# Fitting a minibinder to an AAA+ ATPase domain

The starting design is a helical minibinder of 63 residues, set against an AAA+ ATPase domain-containing protein from Gammaproteobacteria.

Target sequence: MTKVIAISGASGAGKTSVVKALSGYFACPSLYFDDHVDSNTYPMNMKAWFEKGADVSEINTPTMAVSLRDLIAQQHSYIFVEEPFGRGRQSIASMITHVVLLDLPLELCLCRMIRRNIGRNSSDSLNSVQSYLTHYEEYLRDIYIETVNQVRSNSDLIVTDIQPALATADAIASWLKK

Starting design: MTEESLNEKERKLVRLGNAALYEGDYDKLLKLLDEKKYSDDFLEYLAKLMAGSPSFIKKFAAQ

Folding the sequences together gives this model.
Amino acid sequence: MTKVIAISGASGAGKTSVVKALSGYFACPSLYFDDHVDSNTYPMNMKAWFEKGADVSEINTPTMAVSLRDLIAQQHSYIFVEEPFGRGRQSIASMITHVVLLDLPLELCLCRMIRRNIGRNSSDSLNSVQSYLTHYEEYLRDIYIETVNQVRSNSDLIVTDIQPALATADAIASWLKK
Amino acid sequence: MTEESLNEKERKLVRLGNAALYEGDYDKLLKLLDEKKYSDDFLEYLAKLMAGSPSFIKKFAAQ
């Protein structure tokens, strides 16, 4: 029976790197939420969406759901999925067997996000960081707190260690083998 | 300009702006704005929604 492992958490928690490491370790397929984000993924008004209850089933990645169903039909031992919202999205919840939350403190997630934007050496890096910080204070922080809390309440493993992605992947791999 | 007055093309761009904010990555949004022309009313609406980023507004004003 295929084990579908959702690696969840806030932006900047290390999900992509951990999924890549696990996929390499087990020689099993992986899917990435960010590859399936399009112009229909997020609501028009994120503040209003949050105030109404932050229903993550309203966040849409239908091509990821199709890809996951196709991979399950191939009968792999594991499929590793970068899925920020754990089992919260109805479109994929029934296909997920395990949720691992990368519960990195949000201030460290923010540091990683800032470093990522600065490291790209974009002509708009400073202005992009300023805009992100403004929205972070206004509502993004509260969204991350709420969506991570939703995942935490329904996680099979919660990783709190502050460590490189490879070390986190090793811990998850050991847990999966038990 | 209000959310209800937006056409489908404009709505798609607003949702991509929300993805950029949530993911902390504006490069995709800025590239799409460089490739297409939009009304001054829509550009002002979008700039307000994105917290009035100076580089974002400056790029639109130069168009």

The binder's first helix runs along the target's D38–M44 loop and brings binder Y22 against target Y42, F85, I143 and Y144. Just beyond it, binder D25 forms a salt bridge with target R120, while binder Y26 and L49–A51 meet the target helix carrying S128, S131 and H135.

Every structure and effect described here is computed, not measured. Each variant is built on and compared with the template, meaning the best design so far.

## The first helix and its neighbours

Does binding survive L21->K intact? Yes, predicted binding is about the same. Lysine keeps leucine's contact with target H135 and adds a hydrogen bond to target Y139. That bond brings no evident gain, and the template keeps L21.

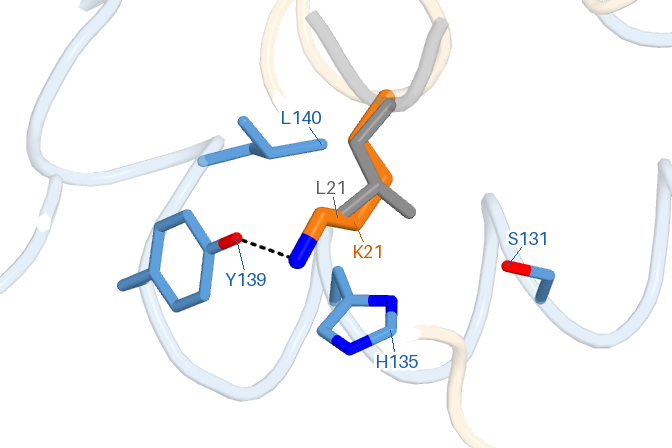
L21->K beside target S131, H135, Y139 and L140, with the old side chain gray, the new one orange and target residues blue. The close-ups each come from a single predicted structure, whose polar contacts are dashed; the text follows the consensus of the predictions, so the two can differ.

Would K12->Y with A19->W be worth keeping? No, predicted binding declines. In the template, K12 touches target S39 and A19 touches target Y42, but the variant cannot be placed reliably on the target. Crowding by the larger rings is plausible, though neither can be singled out.

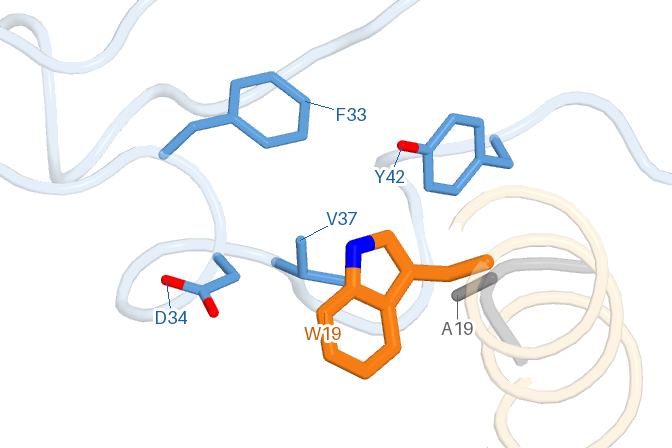
A19->W near target F33, D34, V37 and Y42.

Do E23->N and Y26->F give the target a stronger partner than the template? No, a roughly equivalent one is predicted. Asparagine removes a negative charge near target D34 and adds a backbone hydrogen bond to target S11. Phenylalanine loses tyrosine's hydrogen bond to target S131 and lies against S128 and Y132. Gains and losses may cancel, and neither substitution is kept.

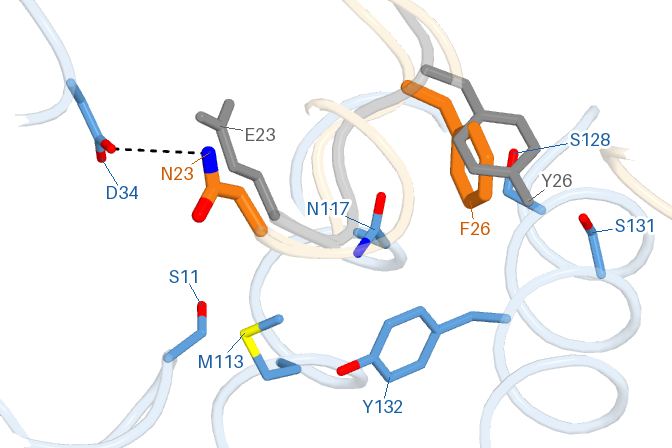
E23->N and Y26->F with target S11, D34, S128, S131 and Y132.

Does binding hold up under R11->M and E23->Y? No, it is predicted to weaken. Binder R11 originally rests on target M44, and E23 makes a backbone hydrogen bond to target R116. The variant has no trustworthy bound arrangement, so contacts cannot explain the decline.

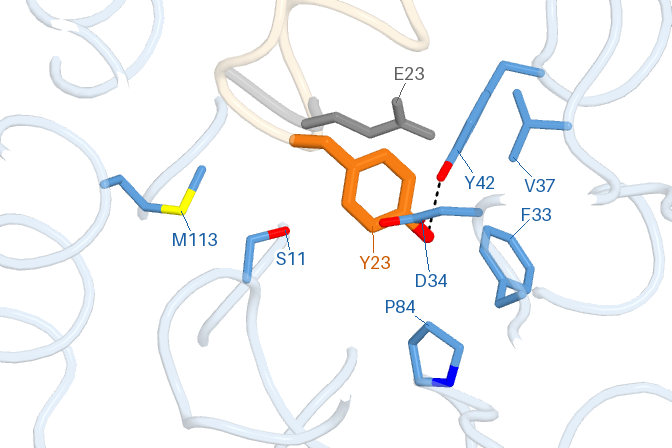
E23->Y among target S11, D34, V37 and Y42.

## Across the target's helices and loop

If L21->I and F60->K were adopted, would they be worth keeping? Yes, predicted binding improves, and this variant becomes the template. Isoleucine retains the contact with target H135 and also reaches hydrophobic L140. Binder F60 had no stable contact, whereas K60 forms a salt bridge with target D124, against which binder F56 now settles too. The closer nonpolar fit, the charge pairing or both could be responsible.

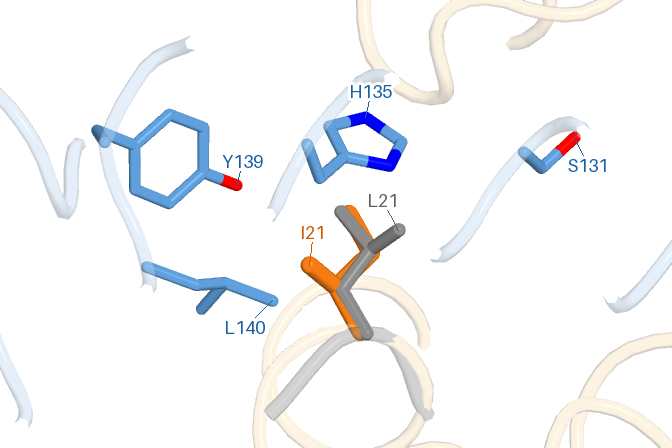
L21->I beside target H135, Y139 and L140.

Does R11->V make the binder a stronger partner? No, it is modelled as about equal, and R11 stays. Valine leans on target M44 as arginine does, suggesting that this contact does not require a positive charge.

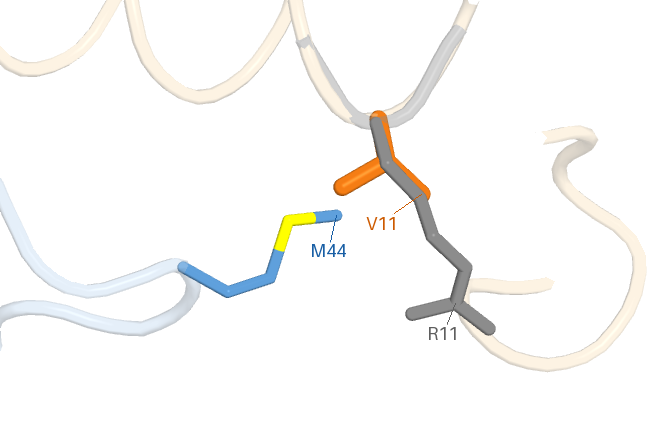
R11->V next to target M44.

Does binding come through D27->N intact? Yes, the prediction hardly moves. Aspartate's hydrogen bond to target N121 gives way to asparagine's contact with target R120, apparently an even trade. The template retains D27.

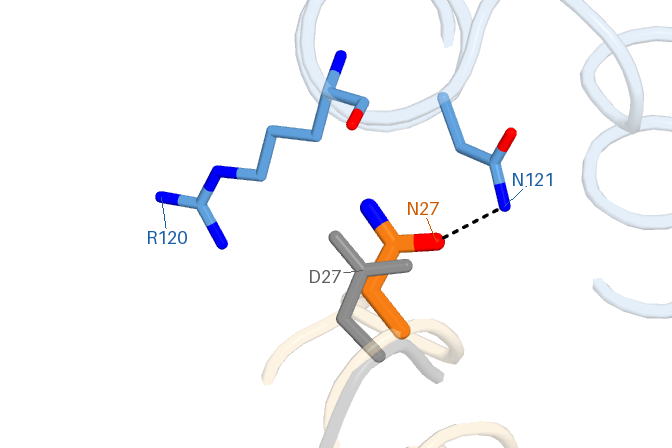
D27->N with target R120 and N121.

Is the binder pair D34->S and L49->H worth adopting? Yes, computed binding improves, and both join the template. Binder position 34 has no lasting target contact before or after, and histidine gives up leucine's backbone hydrogen bond to target H135. Elsewhere, binder D27 gains a hydrogen bond to target S128, while binder R15 loses one to target N40. These shifts do not clearly explain the gain.

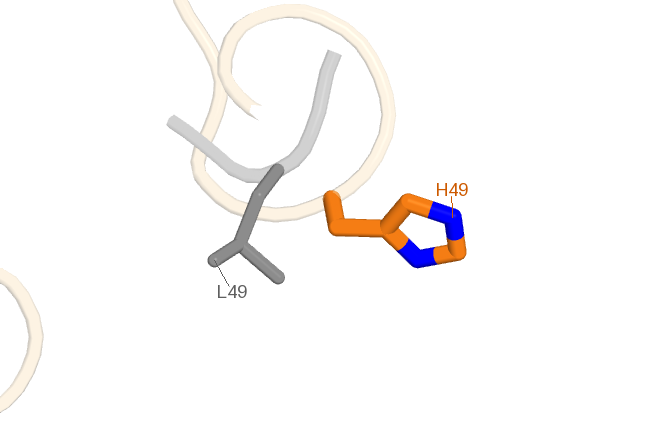
L49->H, with no target residue close enough to be drawn.

Would R11->K with K12->M offer the target a stronger partner? No, a far weaker one is predicted. The new side chains still touch target M44 and S39, respectively. Binder D27 loses its hydrogen bond to target S128, but other hydrogen bonds appear, leaving so large a drop unexplained.

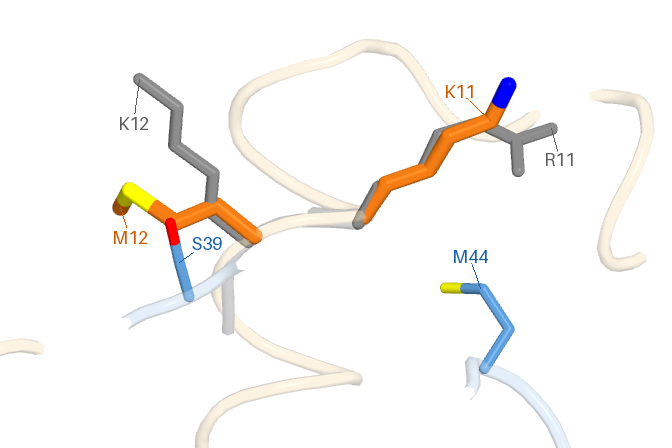
R11->K and K12->M beside target M44 and S39.

Can binding withstand A19->V together with F56->M? No, it is expected to weaken. Valine adds target V37 to alanine's contact with Y42, while binder K12 and L16 lose their contacts with target S39 and D38. Methionine only grazes target N127, where phenylalanine lay against both D124 and N127. Either crowding at the loop or loss of the ring could account for the result.

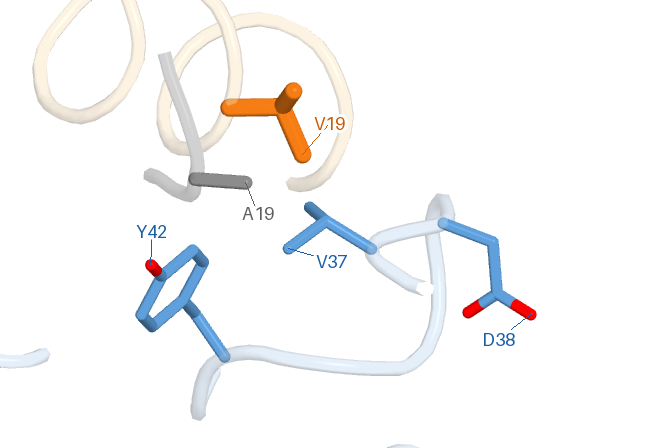
A19->V against target V37, D38 and Y42.

Would E23->Y alone earn a place in the template? No, predicted binding declines sharply. Glutamate sits against the like-charged target D34. Tyrosine removes that repulsion, touches target D34 and V37, and makes backbone hydrogen bonds to target R116 and R120. However, binder L16, Y22 and Y26 lose packing against target D38, F85 and S131, respectively. Since asparagine was tolerated here in an earlier pair, the ring's bulk is a likelier problem than the missing charge.

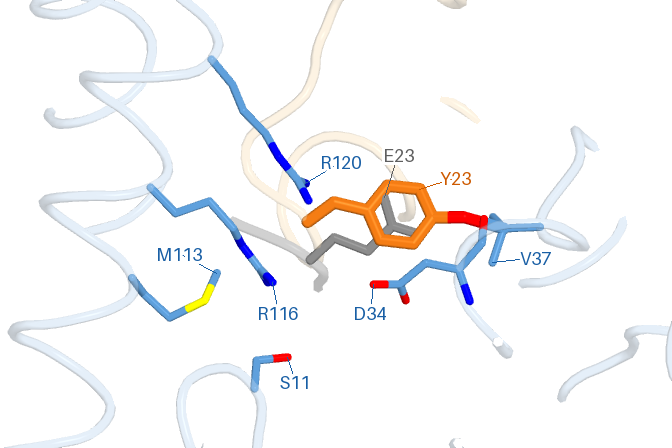
E23->Y with target D34, V37, R116 and R120.

Does the target get a stronger partner from V14->T? No, a weaker one, by prediction. Both side chains touch target M44, and they are similar in shape. Threonine replaces a methyl group with a hydroxyl, which probably suits the nonpolar methionine less well.

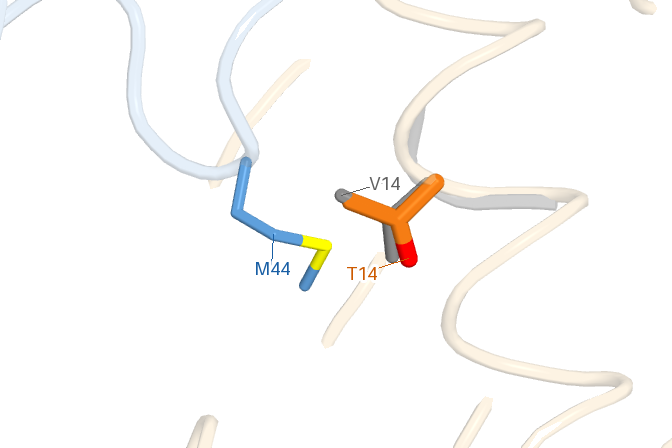
V14->T next to target M44.

## The binder's turns and adjoining helices

Does binding survive I21->K and D25->H intact? No, modelled binding weakens greatly. Lysine trades isoleucine's packing against target H135 and L140 for a hydrogen bond to Y139. Histidine touches target R116 but forfeits aspartate's salt bridge with R120. Lysine matched leucine earlier, which casts suspicion on the lost salt bridge, but losing isoleucine's fit may also matter.

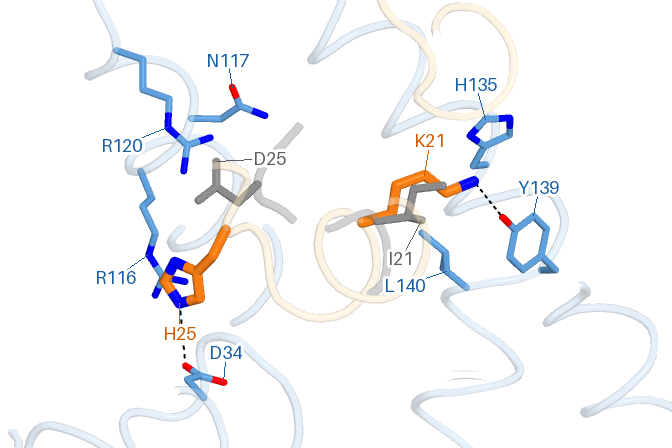
I21->K and D25->H with target R116, R120, H135, Y139 and L140.

If G52->M were adopted, would it be worth keeping? Yes, predicted binding improves greatly, and it enters the template. Glycine, lacking a side chain, only brushes target S131. Methionine lies against both N127 and S131, and binder Y26 gains a hydrogen bond to the backbone of target Y132. The long, flexible side chain probably fills unused space along this target helix.

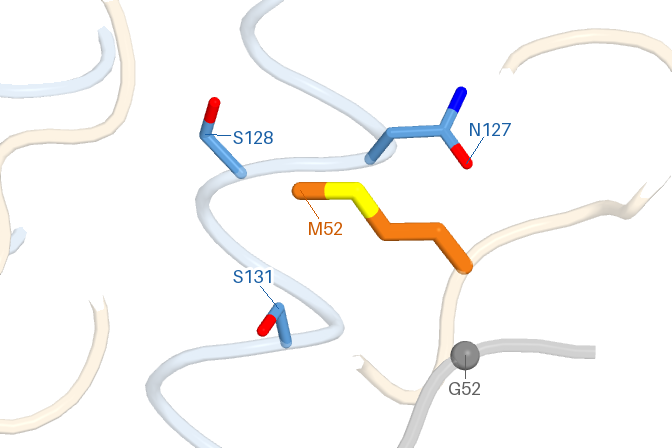
G52->M beside target N127, S128 and S131.

Do R11->W and M50->H yield a stronger partner than the template? No, a much weaker one is computed. Tryptophan merely skims target S39, N40 and M44, whereas arginine rested on M44. Histidine preserves position 50's backbone hydrogen bond to target S131. Binder R15 and N18 lose packing against target P43 and M46, suggesting a disturbed fit along the loop, although either substitution could be at fault.

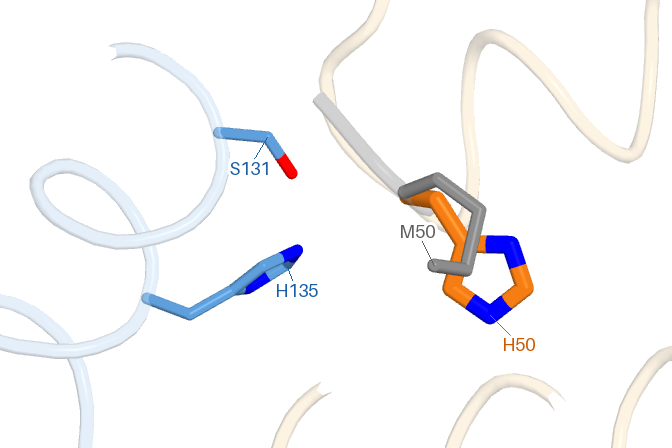
M50->H near target S131 and H135.

## Around target Y42

Is binding preserved with A19->E? No, it weakens in the prediction. Glutamate touches target V37 as well as Y42, but binder K12, R15 and L16 lose contact with target S39, P43 and D38, respectively. The valine variant shows similar losses, so size is a likely cause. A negative charge near target D38 may add to the cost.

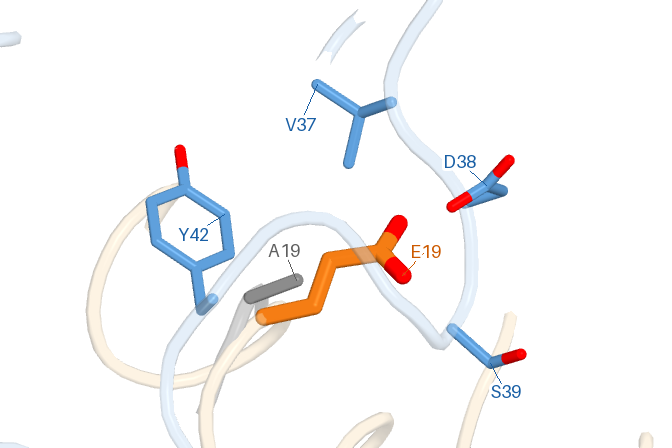
A19->E among target V37, D38, S39 and Y42.

Would K12->Q with Y22->N be worth carrying forward? Not especially, since predicted binding barely changes, and the template stands. Glutamine keeps lysine's contact with target S39. Asparagine loses the ring's packing against target F85, I143 and Y144, but retains the Y42 contact and the backbone hydrogen bonds to target S11 and Y144. Those bonds may matter more than the ring, though a new contact between binder I21 and target Y139 could compensate.

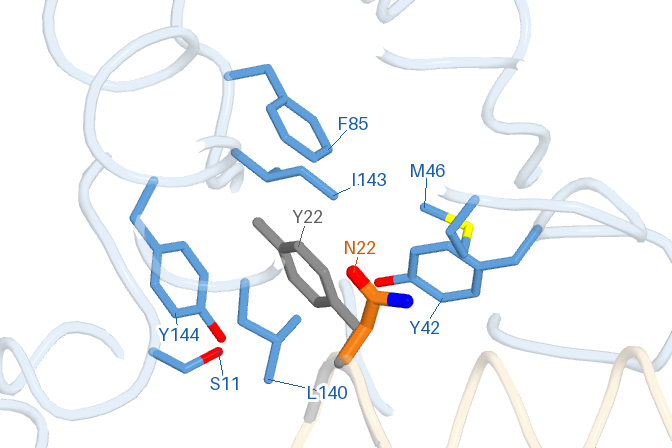
Y22->N with target S11, Y42, F85, I143 and Y144.

## What this target asks of a binder

The best design carries L21->I, D34->S, L49->H, G52->M and F60->K. Its interface is confidently modelled, and its predicted binding is far better than that of the start.

Final design: MTEESLNEKERKLVRLGNAAIYEGDYDKLLKLLSEKKYSDDFLEYLAKHMAMSPSFIKKKAAQ

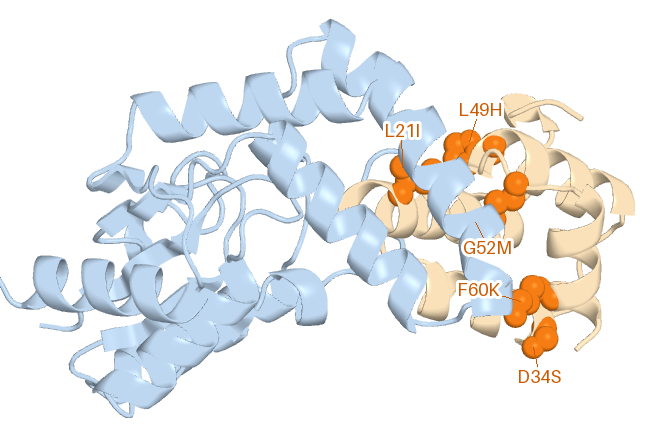
The final complex, with the target pale blue, the binder pale orange and side chains that differ from the start as orange spheres.

The predictions most clearly favor methionine at binder position 52, covering target N127 and S131. They also favor, as a pair, a branched nonpolar residue at 21 against target H135 and L140 and a positive charge at 60 opposite target D124. Binder S34 and H49 are favored together for unclear reasons. Keeping an acid at 25 for target R120 and an aromatic ring at 56 for target D124 and N127 looks prudent, though neither is tested alone.

Along the target loop, the predictions favor nonpolar valine at binder position 14 against target M44 and small alanine at 19 against target Y42. Binder position 22 holds its backbone hydrogen bonds with or without a ring. The predictions argue against a polar residue at 14, larger side chains at 19 and a bulky ring at 23, where added local contacts come at the expense of packing elsewhere.